# Nanobody against a phytocyanin domain: mutations at the interface

The surface covered by this binder is mostly greasy and aromatic. Loops supply phenylalanines, a tyrosine and small aliphatic side chains, two short helical stretches add a tyrosine and a leucine, and one glutamate puts a negative charge among them. The target is a phytocyanin domain-containing protein from Liliopsida, and the sequence shown may be one domain of it. The binder is a nanobody (VHH).

Target sequence: MKKLILVVIWGTFLTGGQQRSAAVEHIVGNSTWTIPASNSYYNDWARNTTFLVGDDLVFKFETGFYDMIQVSREEYEGCRYENPYRSFVIGPAKITFREEGTFYYLCSFGNYCSLGMNFYVYVQA

Starting binder sequence: EVQLVESGGGLVQTGDSLRLSCAASGSFFSILMSAWFRQAPGKQRELVARVFKDGTTYYADFAKVRFTISRDTAKQTVYLQMSSLRPEDTAVYYCAVAKVGGIYWGQGTQVTVSS

Predicted complex (target, then binder):
């Protein structure tokens, strides 16, 4: 079983170019996808994580309790989901990043998005 | 933590009504969503209905007409009113709630509908 824990050592002076390792499976929030105790919990996690094209994002949740909706930036900022790019209602949910960019996620249930059940990621090539 | 105690299950006949109750220990204000699930022998557990803290509800297709979920905040209780029961409604019914930090399940109550 070859799982490389990707440790991004920014400032490594041995090589200049891009350092690529095996694709990483990111467990959102390092735990279950749920209503967080802190409004910033998921974005704090995302800002301390490096996401590359080819990596997976995994939302661990029980079907029927939560969903995961990928939305536009404008929808994300308003906790809206009228025109979702993707909707997952069966947990766990897994996506693979196929292109670089910024991607926005939220839960559509109740007021959970405004309680912090949201985040966005920067995905690099 | 929250503990959930279901009650109201039992043996009934086709066409009967039955009200399931789920009493929650601890603070009901921390419960953001309450739900009923069921699991028939040899089948996967399935959502029956859910109710959010603001009173908004959702029902599985099989439950839309015959079942009603509700909350009583004063009694810290979630109900499932089931009417026009059929043998295919025979299952263990589970209460579940979501709050900050997790999901909590009851132990289940058996509902058996005879012809």
């Amino acid at each position: 079983m070859k799982k490389l824990i990707l440790v991004v050592i920014w400032g490594t002076f041995l090589t200049g170019g891009q350092q690529r390792s095996a694709a990483v499976e990111h467990i959102v929030g390092n735990s279950t996808w749920t209503i967080p105790a802190s409004n910033s919990y998921y974005n704090d996690w995302a800002r301390n994580t490096t996401f590359l094209v080819g990596d997976d994002l995994v939302f661990k949740f029980e079907t029927g309790f939560y969903d995961m909706i990928q939305v536009s930036r404008e929808e994300y900022e308003g906790c809206r989901y009228e025109n979702p790019y993707r909707s997952f209602v069966i947990g766990p949910a897994k996506i693979t990043f196929r292109e670089e960019g910024t991607f926005y996620y939220l839960c559509s249930f109740g007021n959970y998005c405004s309680l912090g059940m949201n985040f966005y990621v920067y995905v690099q090539a | 933590e929250v503990q959930l105690v279901e009650s109201g299950g039992g043996l009934v006949q086709t066409g009967d009504s039955l009200r399931l109750s789920c009493a929650a220990s601890g603070s009901f204000f921390s419960i953001l969503m309450s739900a009923w699930f069921r699991q028939a022998p040899g089948k996967q557990r399935e959502l029956v209905a859910r109710v959010f803290k603001d009173g908004t509800t959702y029902y599985a297709d099989f439950a839309k007409v015959r079942f009603t979920i509700s909350r009583d905040t004063a009694k810290q209780t979630v109900y499932l009113q089931m009417s026009s029961l059929r043998p295919e409604d025979t299952a263990v019914y589970y209460c579940a709630v979501a709050k900050v930090g997790g999901i909590y399940w009851g132990q289940g109550t058996q509902v058996t509908v005879s012809s």

Numbering is sequential along each chain, not an antibody scheme. Structures and outcomes alike are computed, not measured: each mutant is judged by how its modelled interface compares with the parent's. Whether any of these designs binds in reality is unknown.

In the starting model, binder residues M33, F37, A96, A98, I103 and W105 gather around target F65. Binder F52 covers F109, G110 and Y112 of the target, L32 lies on I35 and Y112, and V100 on I35 and A37. Polar contacts come from R45, which forms a salt bridge with target E62, from the R50 side chain, which H-bonds to the backbone of G64, and from G101, which pairs backbone to backbone with I35.

## 1. K99→E

K99 is in CDR3 of the binder, where it only grazes target residues T34, I35 and Y66. The mutation reverses its charge.

With K99→E introduced, the predicted affinity of the binder for the target falls, and the parent stays as it was. The model gives E99 no reliable position, so the contacts don't explain the loss. A negative charge may simply be unwelcome here.

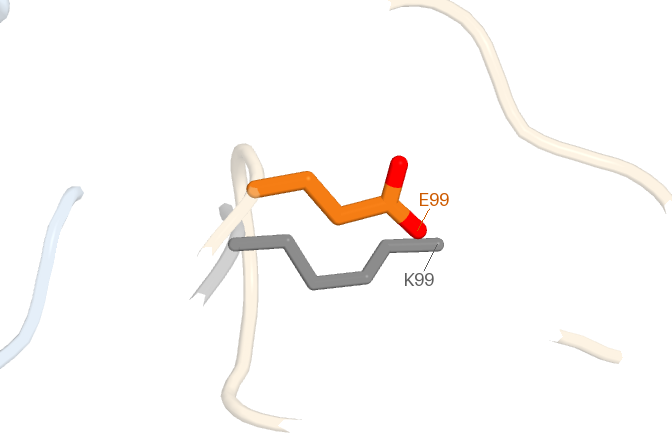
Close-up of K99→E, with the old side chain in gray, the new one in orange and blue reserved for target residues, none of which is close enough to be drawn. These views use one predicted model apiece and draw its polar contacts as dashes; the discussion ignores those that don't recur across predictions.

## 2. R50→H

R50, in CDR2, H-bonds through its side chain to the backbone of target G64 and rests against F109.

Should R50→H be adopted, the target is predicted to be held more weakly. The parent is kept. H50 has no dependable placement in the model. Histidine is shorter than arginine and less reliably charged, so it may not replace both contacts.

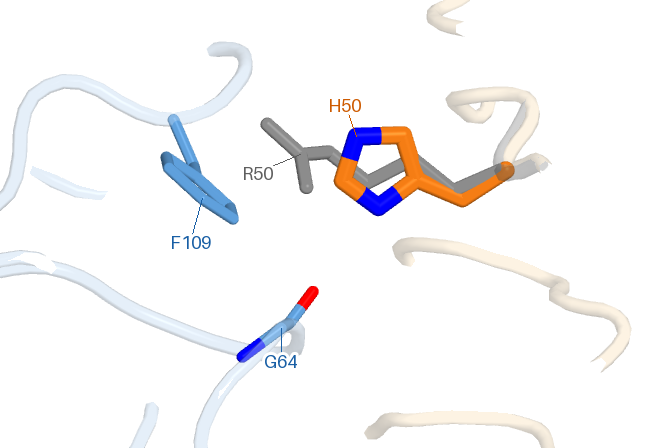
Close-up of R50→H, laid onto the earlier design's pose, with target residues G64 and F109.

## 3. L32→P

L32 is a CDR1 residue lying against I35 and Y112 of the target. Proline is also nonpolar, but smaller and more rigid.

Set against the parent, the substitution L32→P is predicted to match it, and it is not carried forward. P32 still sits on I35 and Y112, which probably explains why so little changes.

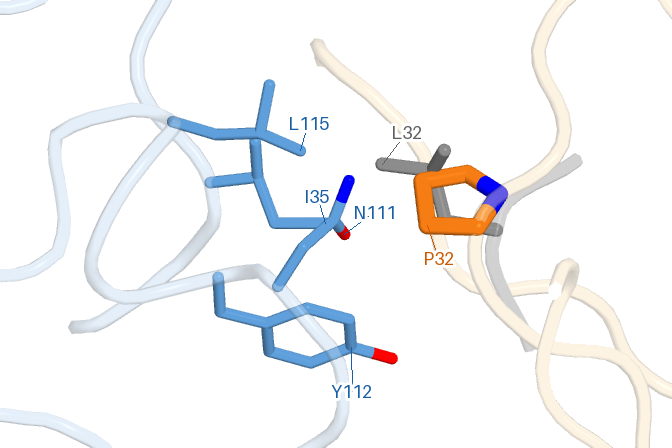
Close-up of L32→P, with target residues I35, N111, Y112 and L115.

## 4. G102→A

G102, in CDR3, comes only marginally near target T34 and Y66. Alanine adds a single methyl group.

With G102→A introduced, the predicted affinity holds steady, and the parent remains in place. A102 makes no lasting contact with the target. With little contact there before or after, a small effect is plausible.

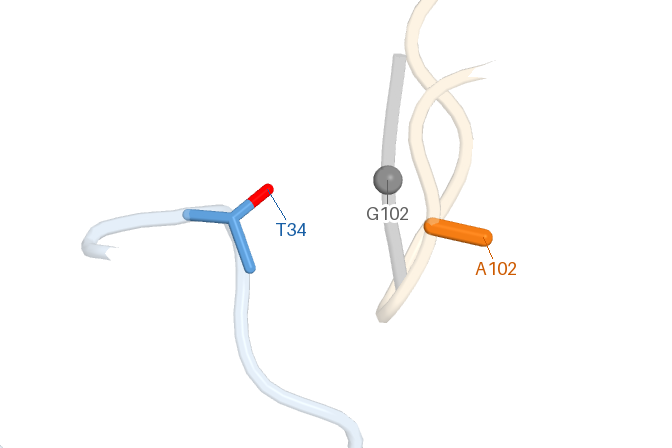
Close-up of G102→A, with target residue T34.

## 5. I103→R

I103, in CDR3, lies against the target's F65 and Y66. The mutation swaps a greasy side chain for a long, positively charged one.

Should I103→R be adopted, the target is predicted to be held far more tightly. The mutant becomes the new parent. R103 forms a salt bridge with E62 while resting on T32 and F65. R45 loses its own salt bridge with E62, and L32 its contact with I35, while L47 gains G64 and A98 gains Y66. Opposite charges meeting at E62 are the likeliest reason for the gain.

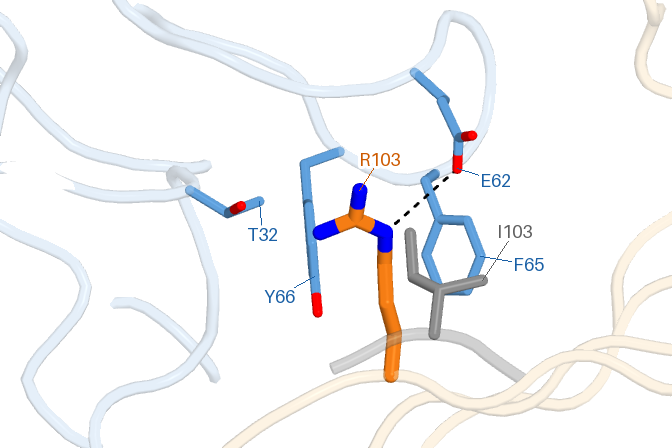
Close-up of I103→R, with target residues T32, E62, F65 and Y66.

## 6. G101→R

G101 has no side chain to offer. In CDR3 its backbone H-bonds with the backbone of target I35.

Set against the parent, the substitution G101→R is predicted to fall far short, so the parent is unchanged. R101 can't be placed with confidence. A large charged side chain probably fits poorly where the two backbones run so close.

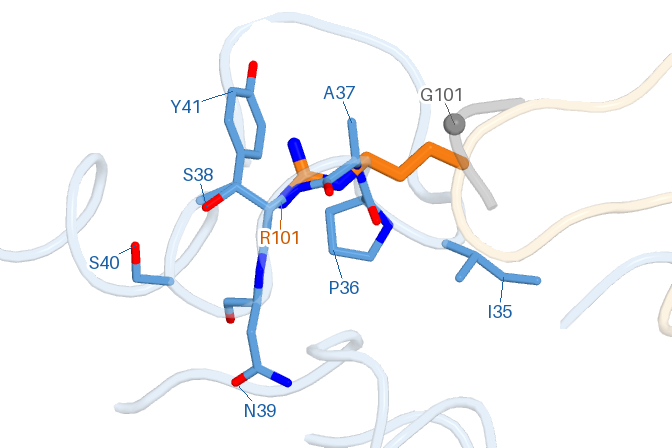
Close-up of G101→R, laid onto the earlier design's pose, with target residues I35, P36, A37, S38, N39, S40 and Y41.

## 7. M33→E

M33, in CDR1, nestles against two target phenylalanines, F65 and F109. Glutamate puts a negative charge in its place.

With M33→E introduced, the predicted affinity falls sharply, and the mutation is dropped. The model finds no settled position for E33. A charge is likely to be costly among aromatic rings that offer it no partner.

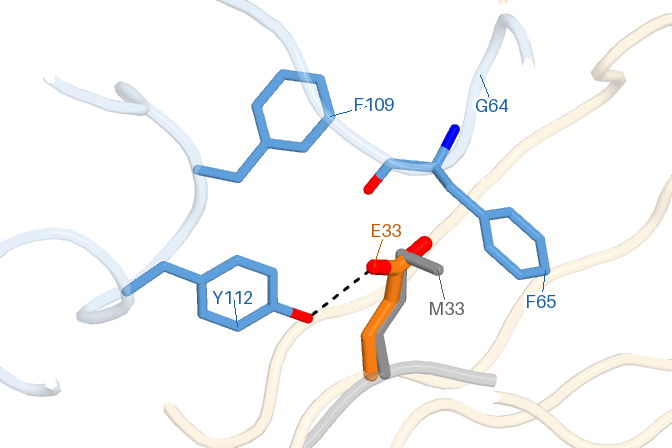
Close-up of M33→E, with target residues G64, F65, F109 and Y112.

## 8. G102→S

In the current parent, G102 skims T34, I35 and Y66 of the target. Serine adds a small hydroxyl-bearing side chain.

Should G102→S be adopted, the target is predicted to be held much more weakly, and the parent stands. S102 merely brushes T34. Elsewhere, A98 loses Y66, while L32 gains I35 and F52 gains G110. These mixed changes don't account for so large a drop.

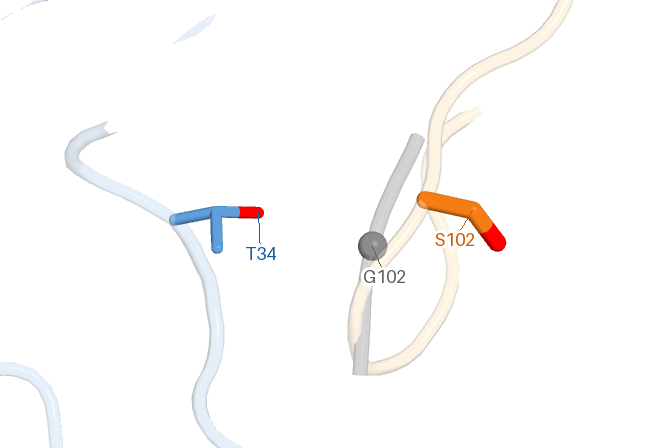
Close-up of G102→S, with target residue T34.

## 9. F52→I

F52, in CDR2, stacks its bulk against target F109. Isoleucine is still greasy but has no ring.

Set against the parent, the substitution F52→I is predicted to do worse, and it is not kept. I52 makes only slight contact with G110 and Y112. L32 picks up I35 and a backbone H-bond to Y112, which evidently doesn't compensate. Losing an aromatic partner for F109 is the probable cause.

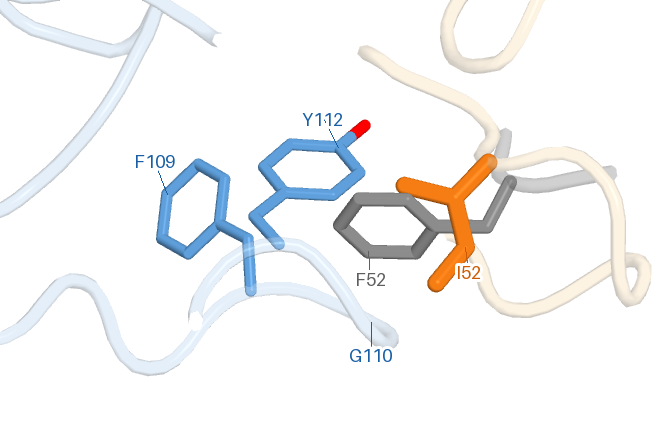
Close-up of F52→I, with target residues F109, G110 and Y112.

## 10. G102→N

G102 again starts from light touches on T34, I35 and Y66. Asparagine brings a larger, polar side chain.

With G102→N introduced, the predicted affinity drops steeply, leaving the parent as it was. N102 has no trustworthy pose, so its contacts can't be read. Like serine, it suggests that a polar side chain is poorly tolerated here.

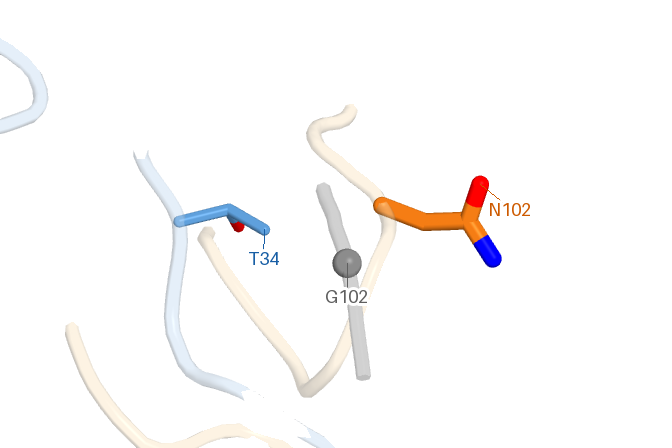
Close-up of G102→N, with target residue T34.

## 11. V100→L

V100 is a CDR3 residue resting on target I35. Leucine is one carbon larger and equally nonpolar.

Should V100→L be adopted, the target is predicted to be held about equally tightly, and the parent is retained. L100 moves its contact to L115, while L32 takes up I35. One greasy contact seems to stand in for another.

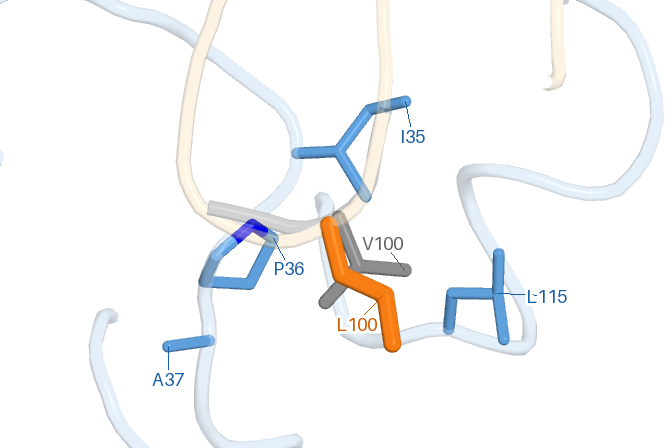
Close-up of V100→L, with target residues I35, P36, A37 and L115.

## 12. L32→Q

In this parent, L32 touches only Y112 of the target. Glutamine is similar in size but ends in a polar amide.

Set against the parent, the substitution L32→Q is predicted to outperform it, and it is carried forward. Q32 reaches I35, Y112 and L115, although M33 loses F109. A side chain that is part greasy, part polar may suit a patch that includes a tyrosine.

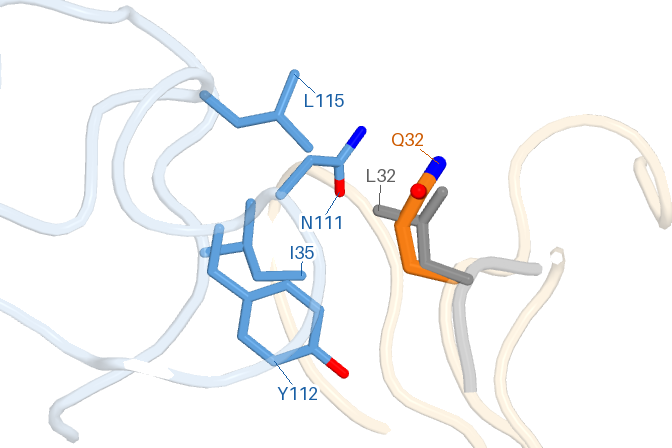
Close-up of L32→Q, with target residues I35, N111, Y112 and L115.

## 13. A98→V

A98, in CDR3, sits against target F65 and Y66. Valine keeps the nonpolar character and adds bulk.

With A98→V introduced, the predicted affinity rises, and this mutant is the next parent. V98 touches F65, Y66 and now Y112. F52 gains G110, and the backbone of G102 gains an H-bond to T34. In exchange, L47 and R50 lose their contacts with G64, and W105 loses E62. Fuller nonpolar cover over the aromatic residues probably helps.

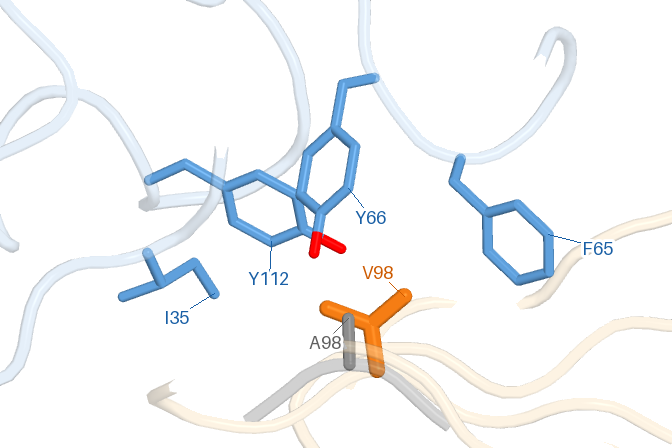
Close-up of A98→V, with target residues I35, F65, Y66 and Y112.

## 14. G102→Y

G102 now has a backbone H-bond to target T34. Tyrosine would add a large aromatic side chain.

Should G102→Y be adopted, the target is predicted to be held far more weakly, and the parent is left alone. Y102 only grazes T34 and Y66, the H-bond disappears, and V98 loses Y112. Bulk may contribute, though the poor result for the much smaller serine shows that size can't be the whole story.

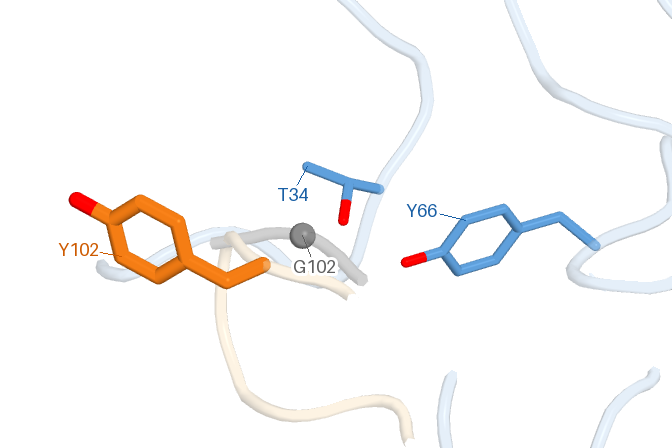
Close-up of G102→Y, with target residues T34 and Y66.

## 15. M33→L

M33 currently lies against F65 of the target. Leucine is nonpolar too, but shorter and branched.

Set against the parent, the substitution M33→L is predicted to underperform it, and it goes no further. L33 leaves F65 for F109, and R50 regains its H-bond to the backbone of G64. Methionine's longer, more flexible chain may suit the phenylalanines better.

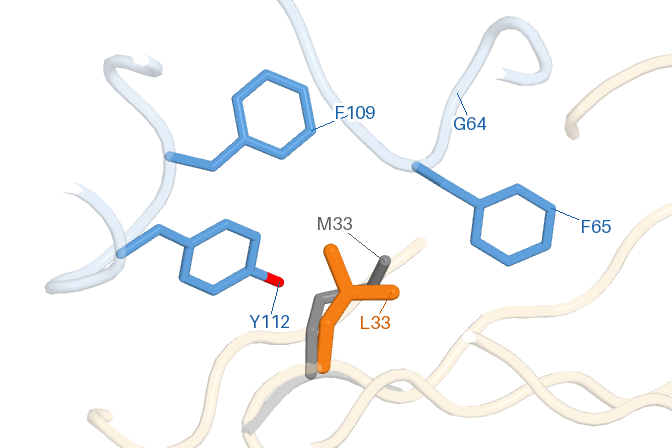
Close-up of M33→L, with target residues G64, F65, F109 and Y112.

## 16. K99→M

K99 still makes only faint contact with T34 and I35. Methionine removes the charge while keeping a long side chain.

With K99→M introduced, the predicted affinity holds steady, and the parent is not replaced. M99 has the same faint contacts, which fits the lack of change. The positive charge appears dispensable.

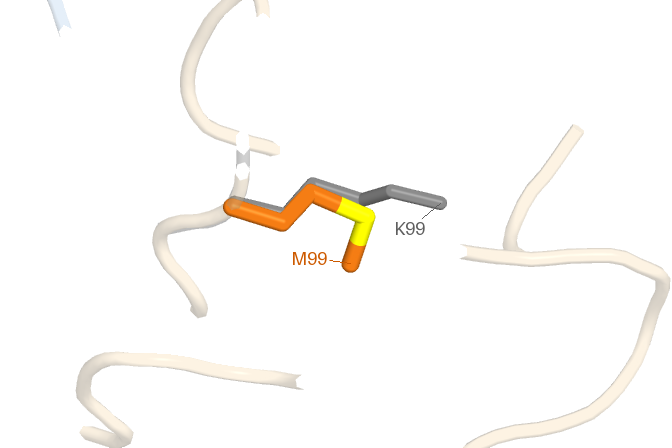
Close-up of K99→M, with no target residue close enough to be drawn.

## The resulting design

The best design carries I103→R, L32→Q and A98→V, and is predicted to bind far better than the starting one. Its modelled interface is confident.

Final binder sequence: EVQLVESGGGLVQTGDSLRLSCAASGSFFSIQMSAWFRQAPGKQRELVARVFKDGTTYYADFAKVRFTISRDTAKQTVYLQMSSLRPEDTAVYYCAVVKVGGRYWGQGTQVTVSS

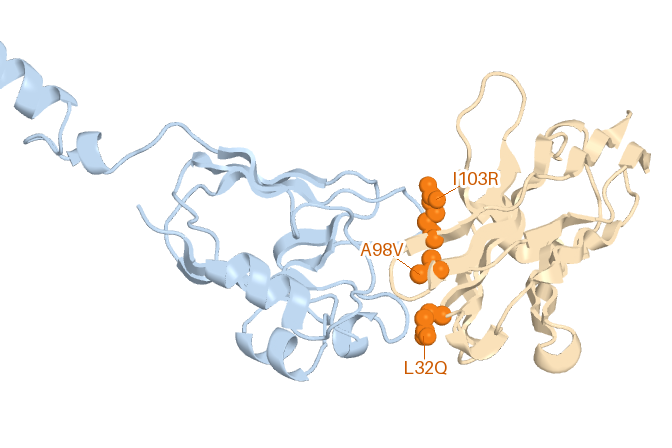
The whole final complex, with the target in pale blue, the binder in pale orange and the side chains that differ from the start as orange spheres.

## What this target wants from a binder

The predictions favor a nonpolar core around target F65, with a charge only where E62 can answer it. Position 103 wants a positive side chain: arginine there gives the one large gain. Position 98 favors valine over alanine, against F65, Y66 and Y112.

Position 33 calls for a nonpolar side chain, with methionine ahead of leucine and glutamate strongly disfavored. Position 52 prefers phenylalanine to isoleucine, facing F109. Position 32 is more forgiving: proline matches leucine, and glutamine improves on it. Position 100 accepts valine or leucine.

Arginine is favored over histidine at position 50, although its H-bond to G64 comes and goes between models, so that bond alone may not be the reason. Glycine is the safe choice at 101, where the backbone pairs with I35 and arginine is predicted to do great harm. It is also safest at 102: serine, asparagine and tyrosine all look very costly, while alanine was neutral, but only before arginine arrived at 103. At position 99, lysine and methionine look equivalent, and a negative charge is best avoided.